Fitting a nanobody to a YdhG-like protein

The site on this YdhG-like domain-containing protein from Aurantimicrobium mixed oily and aromatic side chains with histidines, lysines and a glutamine. A binder had to cover the greasy surface while giving the polar groups partners to replace the water it displaced.

The target sequence was: MNDVVKYNEGSDPTNRPVIDFLFEEFQQALPTATFKVWHGAPVFFLEDIPVVGYQDHKHGVKVLFWSGKDFSEPGLLGIGKHRAAGITYTEVDAINVEDLRRYLRLSSEIIWDYRQLRSQN

The starting nanobody was: DVQLVESGGGSVQAGGSLRLSCAASGRTSSIKTMAWFRQAPGKEREFVVAIDLSDGSTSYADSVKGRFTISVDNAKDTVYLQMNSLKPEDTAVYYCAAGEFSWWPLELFEYWGLGTQVTVSS

Folding the sequences together gives this model.
Amino acid sequence: MNDVVKYNEGSDPTNRPVIDFLFEEFQQALPTATFKVWHGAPVFFLEDIPVVGYQDHKHGVKVLFWSGKDFSEPGLLGIGKHRAAGITYTEVDAINVEDLRRYLRLSSEIIWDYRQLRSQN
Amino acid sequence: DVQLVESGGGSVQAGGSLRLSCAASGRTSSIKTMAWFRQAPGKEREFVVAIDLSDGSTSYADSVKGRFTISVDNAKDTVYLQMNSLKPEDTAVYYCAAGEFSWWPLELFEYWGLGTQVTVSS
Repeated sequence: MNDVVKYNEGSDPTNRPVIDFLFEEFQQALPTATFKVWHGAPVFFLEDIPVVGYQDHKHGVKVLFWSGKDFSEPGLLGIGKHRAAGITYTEVDAINVEDLRRYLRLSSEIIWDYRQLRSQN
Repeated sequence: DVQLVESGGGSVQAGGSLRLSCAASGRTSSIKTMAWFRQAPGKEREFVVAIDLSDGSTSYADSVKGRFTISVDNAKDTVYLQMNSLKPEDTAVYYCAAGEFSWWPLELFEYWGLGTQVTVSS
């Protein structure tokens, strides 16, 4: 069983519909991405660079776009000192699917190379 | 800035328990996440568990679920790792890490302790 599928099956039942929807949307938008549980949550990678992930949280599902600050999207909140930005979804019916699909397309086009940080080790 | 000091490591037989502590000092008000990582000889450092200090949400590696528990004191400047049902495979140096944000890769946590050795004999 893929570790992401196991993660999703073990998620909070309230968040599970959001998680299942996001997993399907991510796979459709990023068909060449690999994905795994990384640092405790599902992350999708293009050429070993993290691009998008989601985390089951107490009050919703947090989605992080590793290059999201560069998307110029007012719906995403910048997170941290690098280029990441995120959004929280609490109900599947409230997801703006048009926006989500635009974010996912941008995540495949605008990619900061986080591998540079790993090569410093 | 922020300093992290681990304690509580030691040697124990398989099936035993240990409790690790990580004390944070300095400018701790900016810390949003605290985590434990571990590294066995010849292996890459791996994620064990994290806690979001704002809402108490936790995320555990599969290999430790049901056996390890993270907790934090009321002042949110000390985090604990209760390790039960220990296995030889848990032998590693355990590192405390802290960051201003959740979800960061290993190299993006801003603050790290020097580690504490845990040895589990069969």

All structures and binding effects here were computed rather than measured, and could be mistaken. Residues were numbered sequentially along each chain, not by an antibody scheme. Each mutant carried one binder edit and was compared with the template, the best design up to that point.

Predicted binding after S59I, in the CDR2 loop, remained comparable. Serine had only grazed target G40 and Q55, and the bulkier isoleucine did no more. One backbone hydrogen bond appeared elsewhere and another vanished, and the template stayed unchanged.

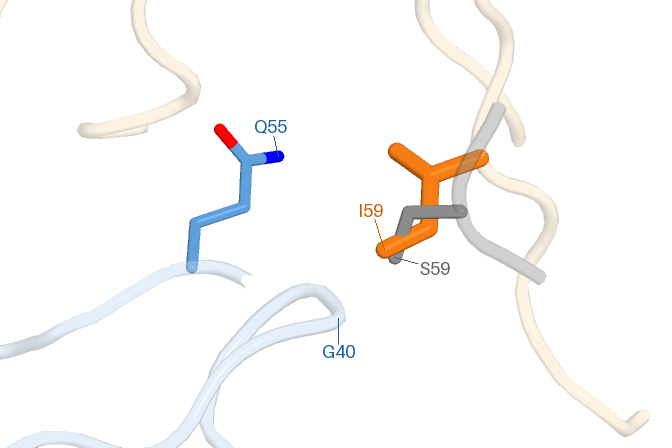
S59I is shown with target G40 and Q55, the old side chain in gray, the new in orange and target residues in blue. The close-ups each come from a single predicted structure, whose polar contacts are dashed; the description keeps to bonds found in a majority of the models.

D55N, in CDR2, drew a neutral prediction and was not kept. Aspartate had rested against target K58, but the mutant could not be placed reliably, so it only hinted that this negative charge was dispensable.

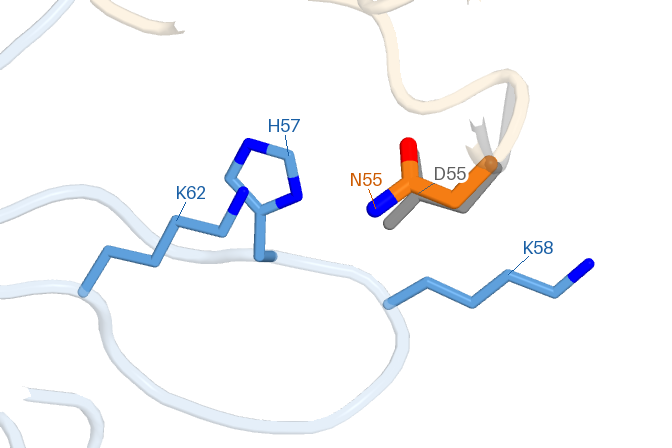
D55N is laid onto the template's pose beside target H57, K58 and K62.

The modelled interface for L108T, in CDR3, was likely on a par with the template's. Leucine had touched target H82, Y114 and L117, whereas the smaller threonine met L64 and I79. Apparently an even trade, the edit was set aside.

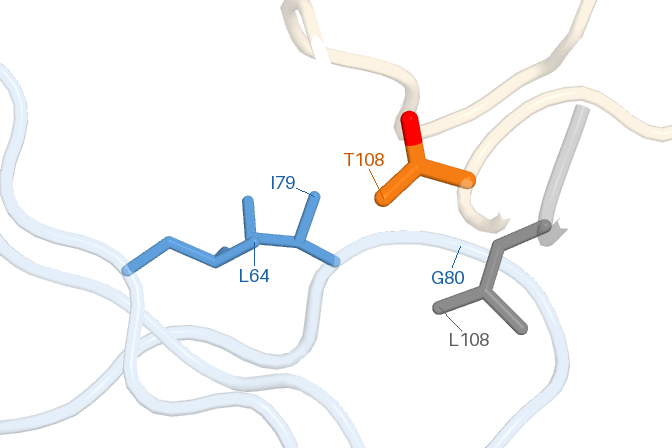
L108T is shown with target L64, I79 and G80, the old binder laid onto the new pose.

Predicted binding after S59A improved greatly, and this mutant became the template. Alanine settled against target G40, which serine had only skimmed. Binder D55, W104 and P105 also gained contacts with target H59, H57 and L64, respectively. Since isoleucine had brought no benefit, a side chain both small and nonpolar probably allowed a closer approach to the glycine.

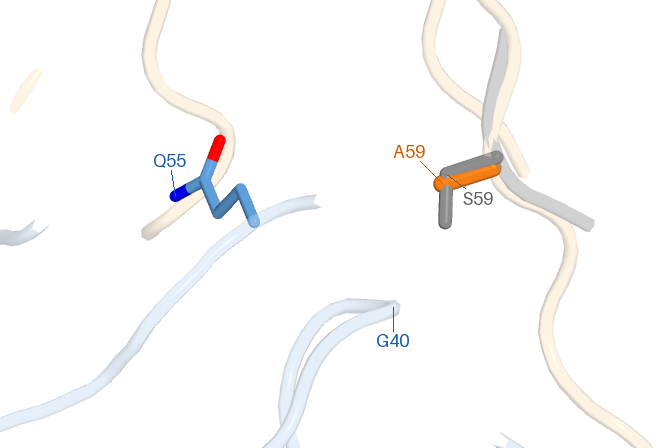
S59A is shown with target G40 and Q55.

For T33S, in CDR1, the computed verdict was a large loss. Neither residue held a steady contact with the target, though binder L106 lost its backbone hydrogen bond to target H39 amid other shifts. Direct contacts did not explain the result; threonine's methyl group may have supported the neighboring loops.

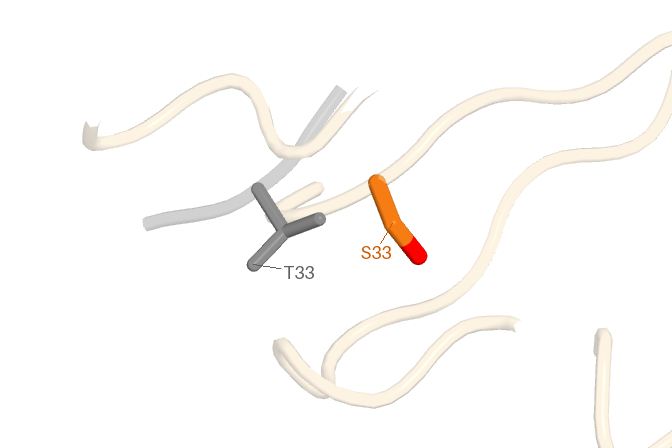
T33S is shown with no target residue near enough to draw.

The modelled interface for W103F, in CDR3, was likely far worse than the template's. Tryptophan had spanned target Q55, K62, L64, I79 and G86. Phenylalanine kept the first three and added V63, but missed I79 and G86, and binder L108 also lost target I79. The smaller ring seemed to leave that oily patch less well covered.

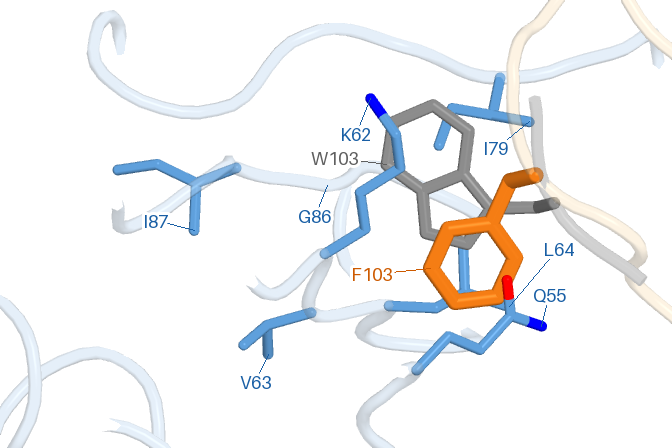
W103F is shown among target Q55, K62, V63, L64, I79 and G86.

Predicted binding after W104Y, in CDR3, deteriorated sharply. Tryptophan had lain against target G40, Q55 and H57. Its broad double ring may have been needed to cover them, but the mutant's placement was too uncertain to tell.

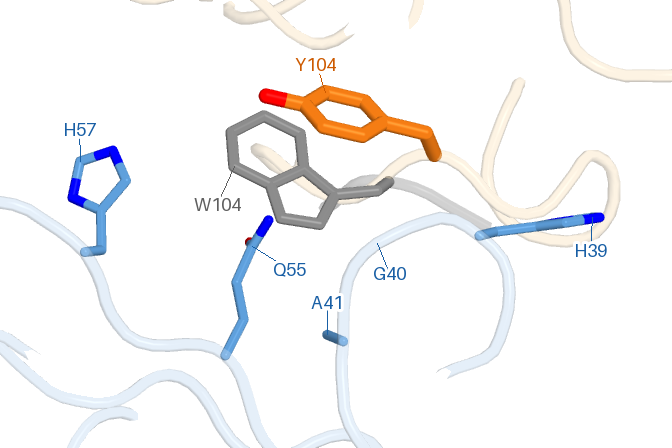
W104Y is shown near target G40, Q55 and H57.

For D55Y, the prediction was a large loss. In this template, aspartate had hydrogen-bonded to the backbone of target K58 and touched K58 and H59. The mutant gave no dependable structure. Given that asparagine had been tolerated, bulk was a likelier problem than the missing charge.

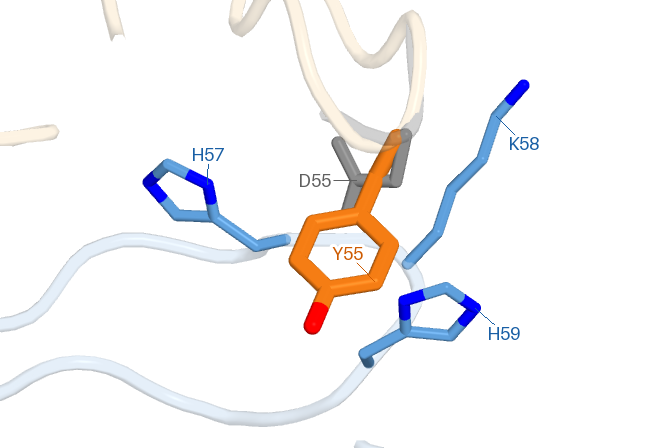
D55Y is laid onto the template's pose beside target H57, K58 and H59.

The interface for D52N, in CDR2, was predicted to be far poorer than the template's. Aspartate had leaned on target H57 and hydrogen-bonded to it. Asparagine offered a similar shape without the charge, which suggested that the carboxylate mattered, although the mutant's own contacts were unresolved.

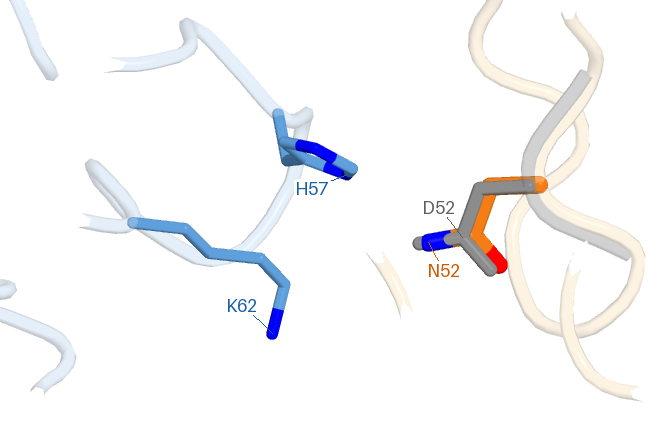
D52N is laid onto the template's pose beside target H57 and K62.

Predicted binding after L106S, in CDR3, improved, and the edit joined S59A in the template. Leucine had made a backbone hydrogen bond to target H39, whereas serine nestled against W38 and H39. Binder W103 gained contact with target I87 and a hydrogen bond to the backbone of V63, while binder P105 lost target L64 and W66. The smaller residue may have let the loop reseat itself.

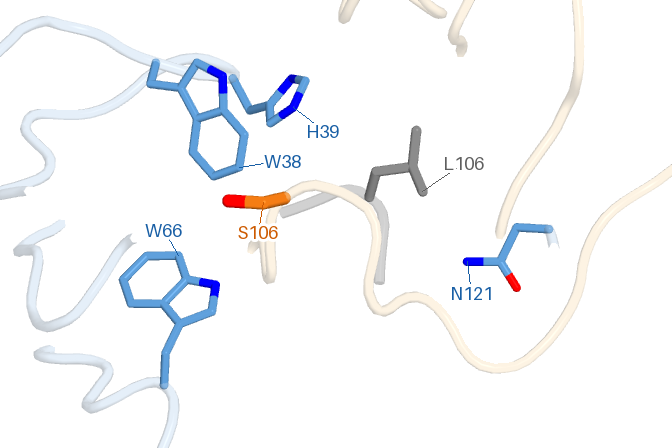
L106S is shown with target W38, H39 and W66.

For D52T, the computed verdict was a large loss. The aspartate had still been bonded to target H57, and no reliable arrangement emerged for threonine. The poor showing of another neutral replacement strengthened the case for the carboxylate.

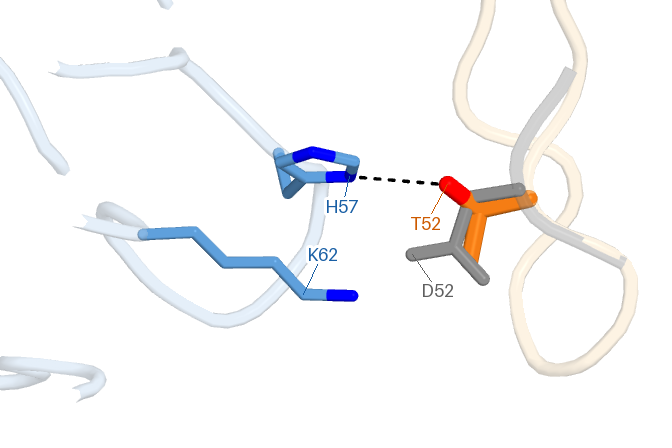
D52T is shown with target H57 and K62.

The modelled interface for F101H, in CDR3, was likely better than the template's, and the edit was carried forward. Phenylalanine had covered target I79 and G80, while histidine touched only I79. Next door, however, binder S102 gained backbone hydrogen bonds to target Q55 and H57, and binder P105 reached target H39. These gains perhaps outweighed the bonds to the target's backbone that binder D55 and W103 gave up.

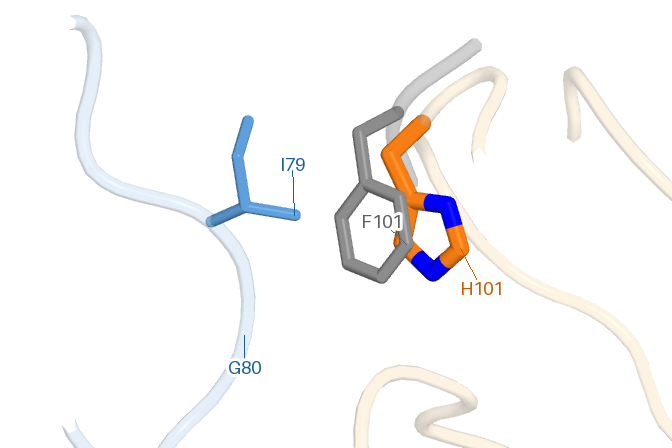
F101H is shown with target I79 and G80.

Predicted binding after W103F, repeated on this newer template, remained comparable, and tryptophan stayed. Phenylalanine again exchanged target G86 for V63, but this time held on to I79. That may explain why an edit that had been costly was now tolerated, even though binder S106 lost a hydrogen bond to target H39.

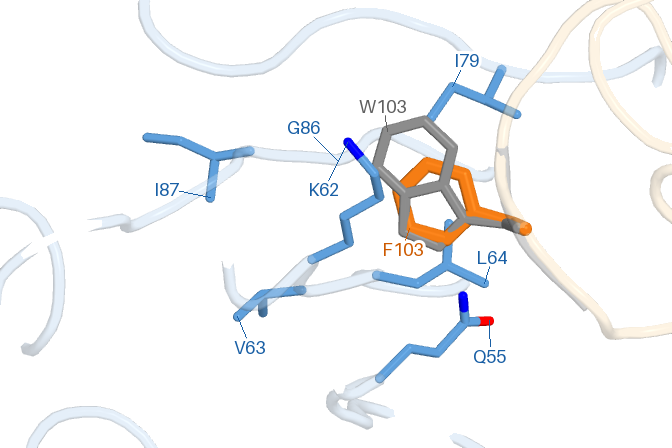
W103F is shown among target Q55, K62, V63, L64, I79 and G86.

S102T, in CDR3, drew a neutral prediction and was not adopted. Threonine preserved the backbone bonds to target Q55 and H57 and added a hydrogen bond to K62, which serine had simply touched. The extra bond may only have replaced one that the lysine made with water.

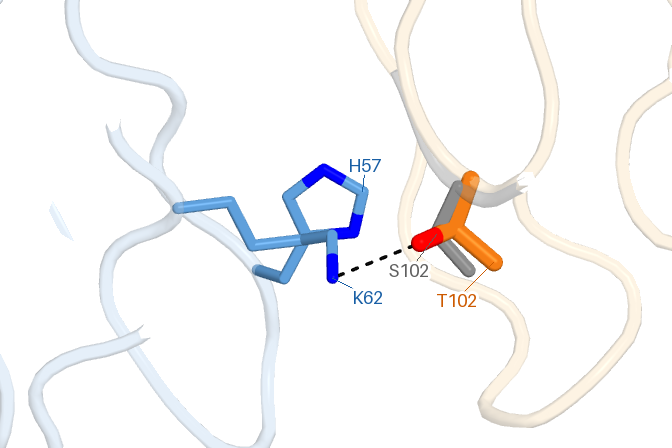
S102T is shown with target H57 and K62.

The modelled interface for D52S was likely worse than the template's. The short serine scarcely reached target H57 and lacked aspartate's hydrogen bond to it. Binder S106 and E107 also lost hydrogen bonds to target H39 and W66, respectively, suggesting that the disturbance spread into CDR3.

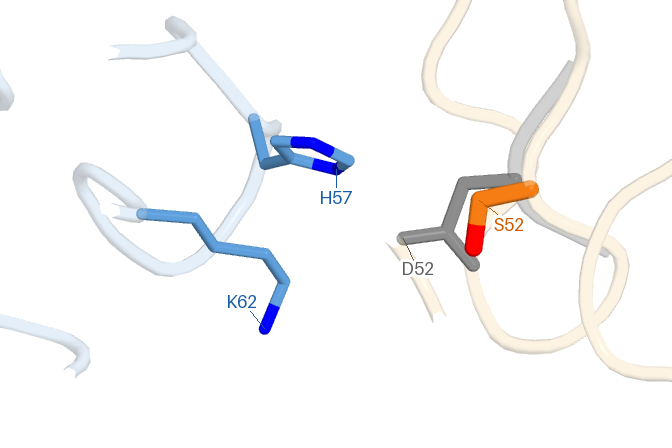
D52S is shown with target H57 and K62.

Predicted binding after S57R, in CDR2, deteriorated greatly. Arginine still touched target H57, but hydrogen-bonded to the backbone of target D56 instead of K58. Binder D52 lost its packing against target H57, binder S102 its backbone bond to that histidine, and binder A59 its contact with target G40. The long, positive side chain probably disrupted a snug fit.

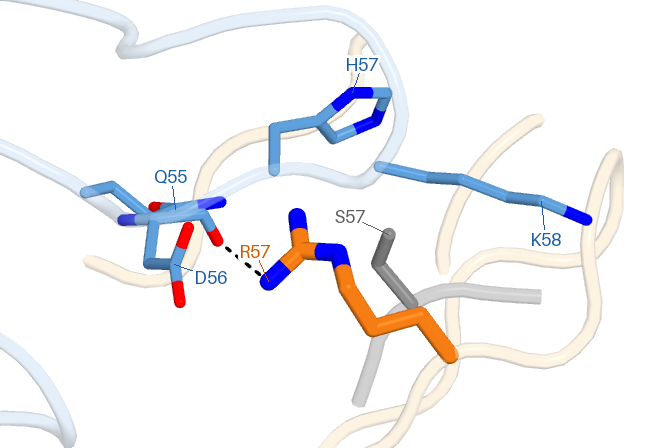
S57R is shown with target Q55, D56, H57 and K58.

For P105T, in CDR3, the computed verdict was a loss. Proline had sat against target H39 and W66. Threonine kept the W66 contact and hydrogen-bonded to H39, but binder S106 and E107 lost their own bonds to that pair. Proline's rigid ring may have held its neighbors in position.

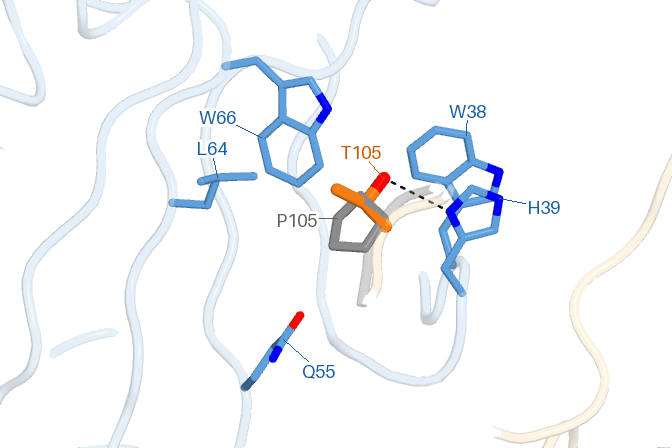
P105T is shown with target W38, H39 and W66.

The modelled interface for S102H was likely equal to that of the template, which was retained. Like serine, histidine touched target K62 and made backbone hydrogen bonds to Q55 and H57. Together with the threonine result, this suggested that the position worked mainly through its backbone.

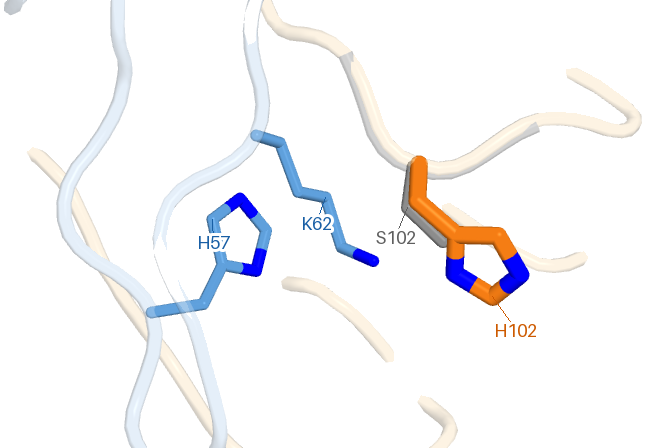
S102H is shown with target H57 and K62.

The best design overall was S59A+F101H+L106S, with a confidently modelled interface and far better predicted binding than the start.

Its sequence was: DVQLVESGGGSVQAGGSLRLSCAASGRTSSIKTMAWFRQAPGKEREFVVAIDLSDGSTAYADSVKGRFTISVDNAKDTVYLQMNSLKPEDTAVYYCAAGEHSWWPSELFEYWGLGTQVTVSS

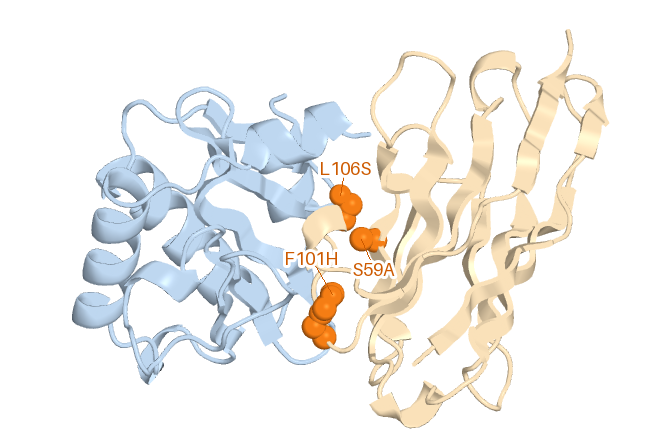
The whole final complex is shown with the target pale blue, the binder pale orange and the side chains that differ from the start as orange spheres.

Taken together, the predictions favored a binder that held the target's H57 loop with CDR2 and covered the adjoining strands with CDR3. In CDR2, that meant aspartate at 52 to bond with target H57, compact polar residues at 55 and 57, and a small nonpolar alanine at 59 against target G40. In CDR3, they favored histidine at 101, an aromatic ring at 103 that reached target I79, tryptophan at 104, proline at 105 and a small polar serine at 106 beside target H39. Binder positions 102 and 108 tolerated the replacements tried. The predictions argued against neutral residues at 52, bulk at 55 or 57, a smaller ring at 104, threonine at 105, and trimming binder T33, even though it made no steady contact with the target.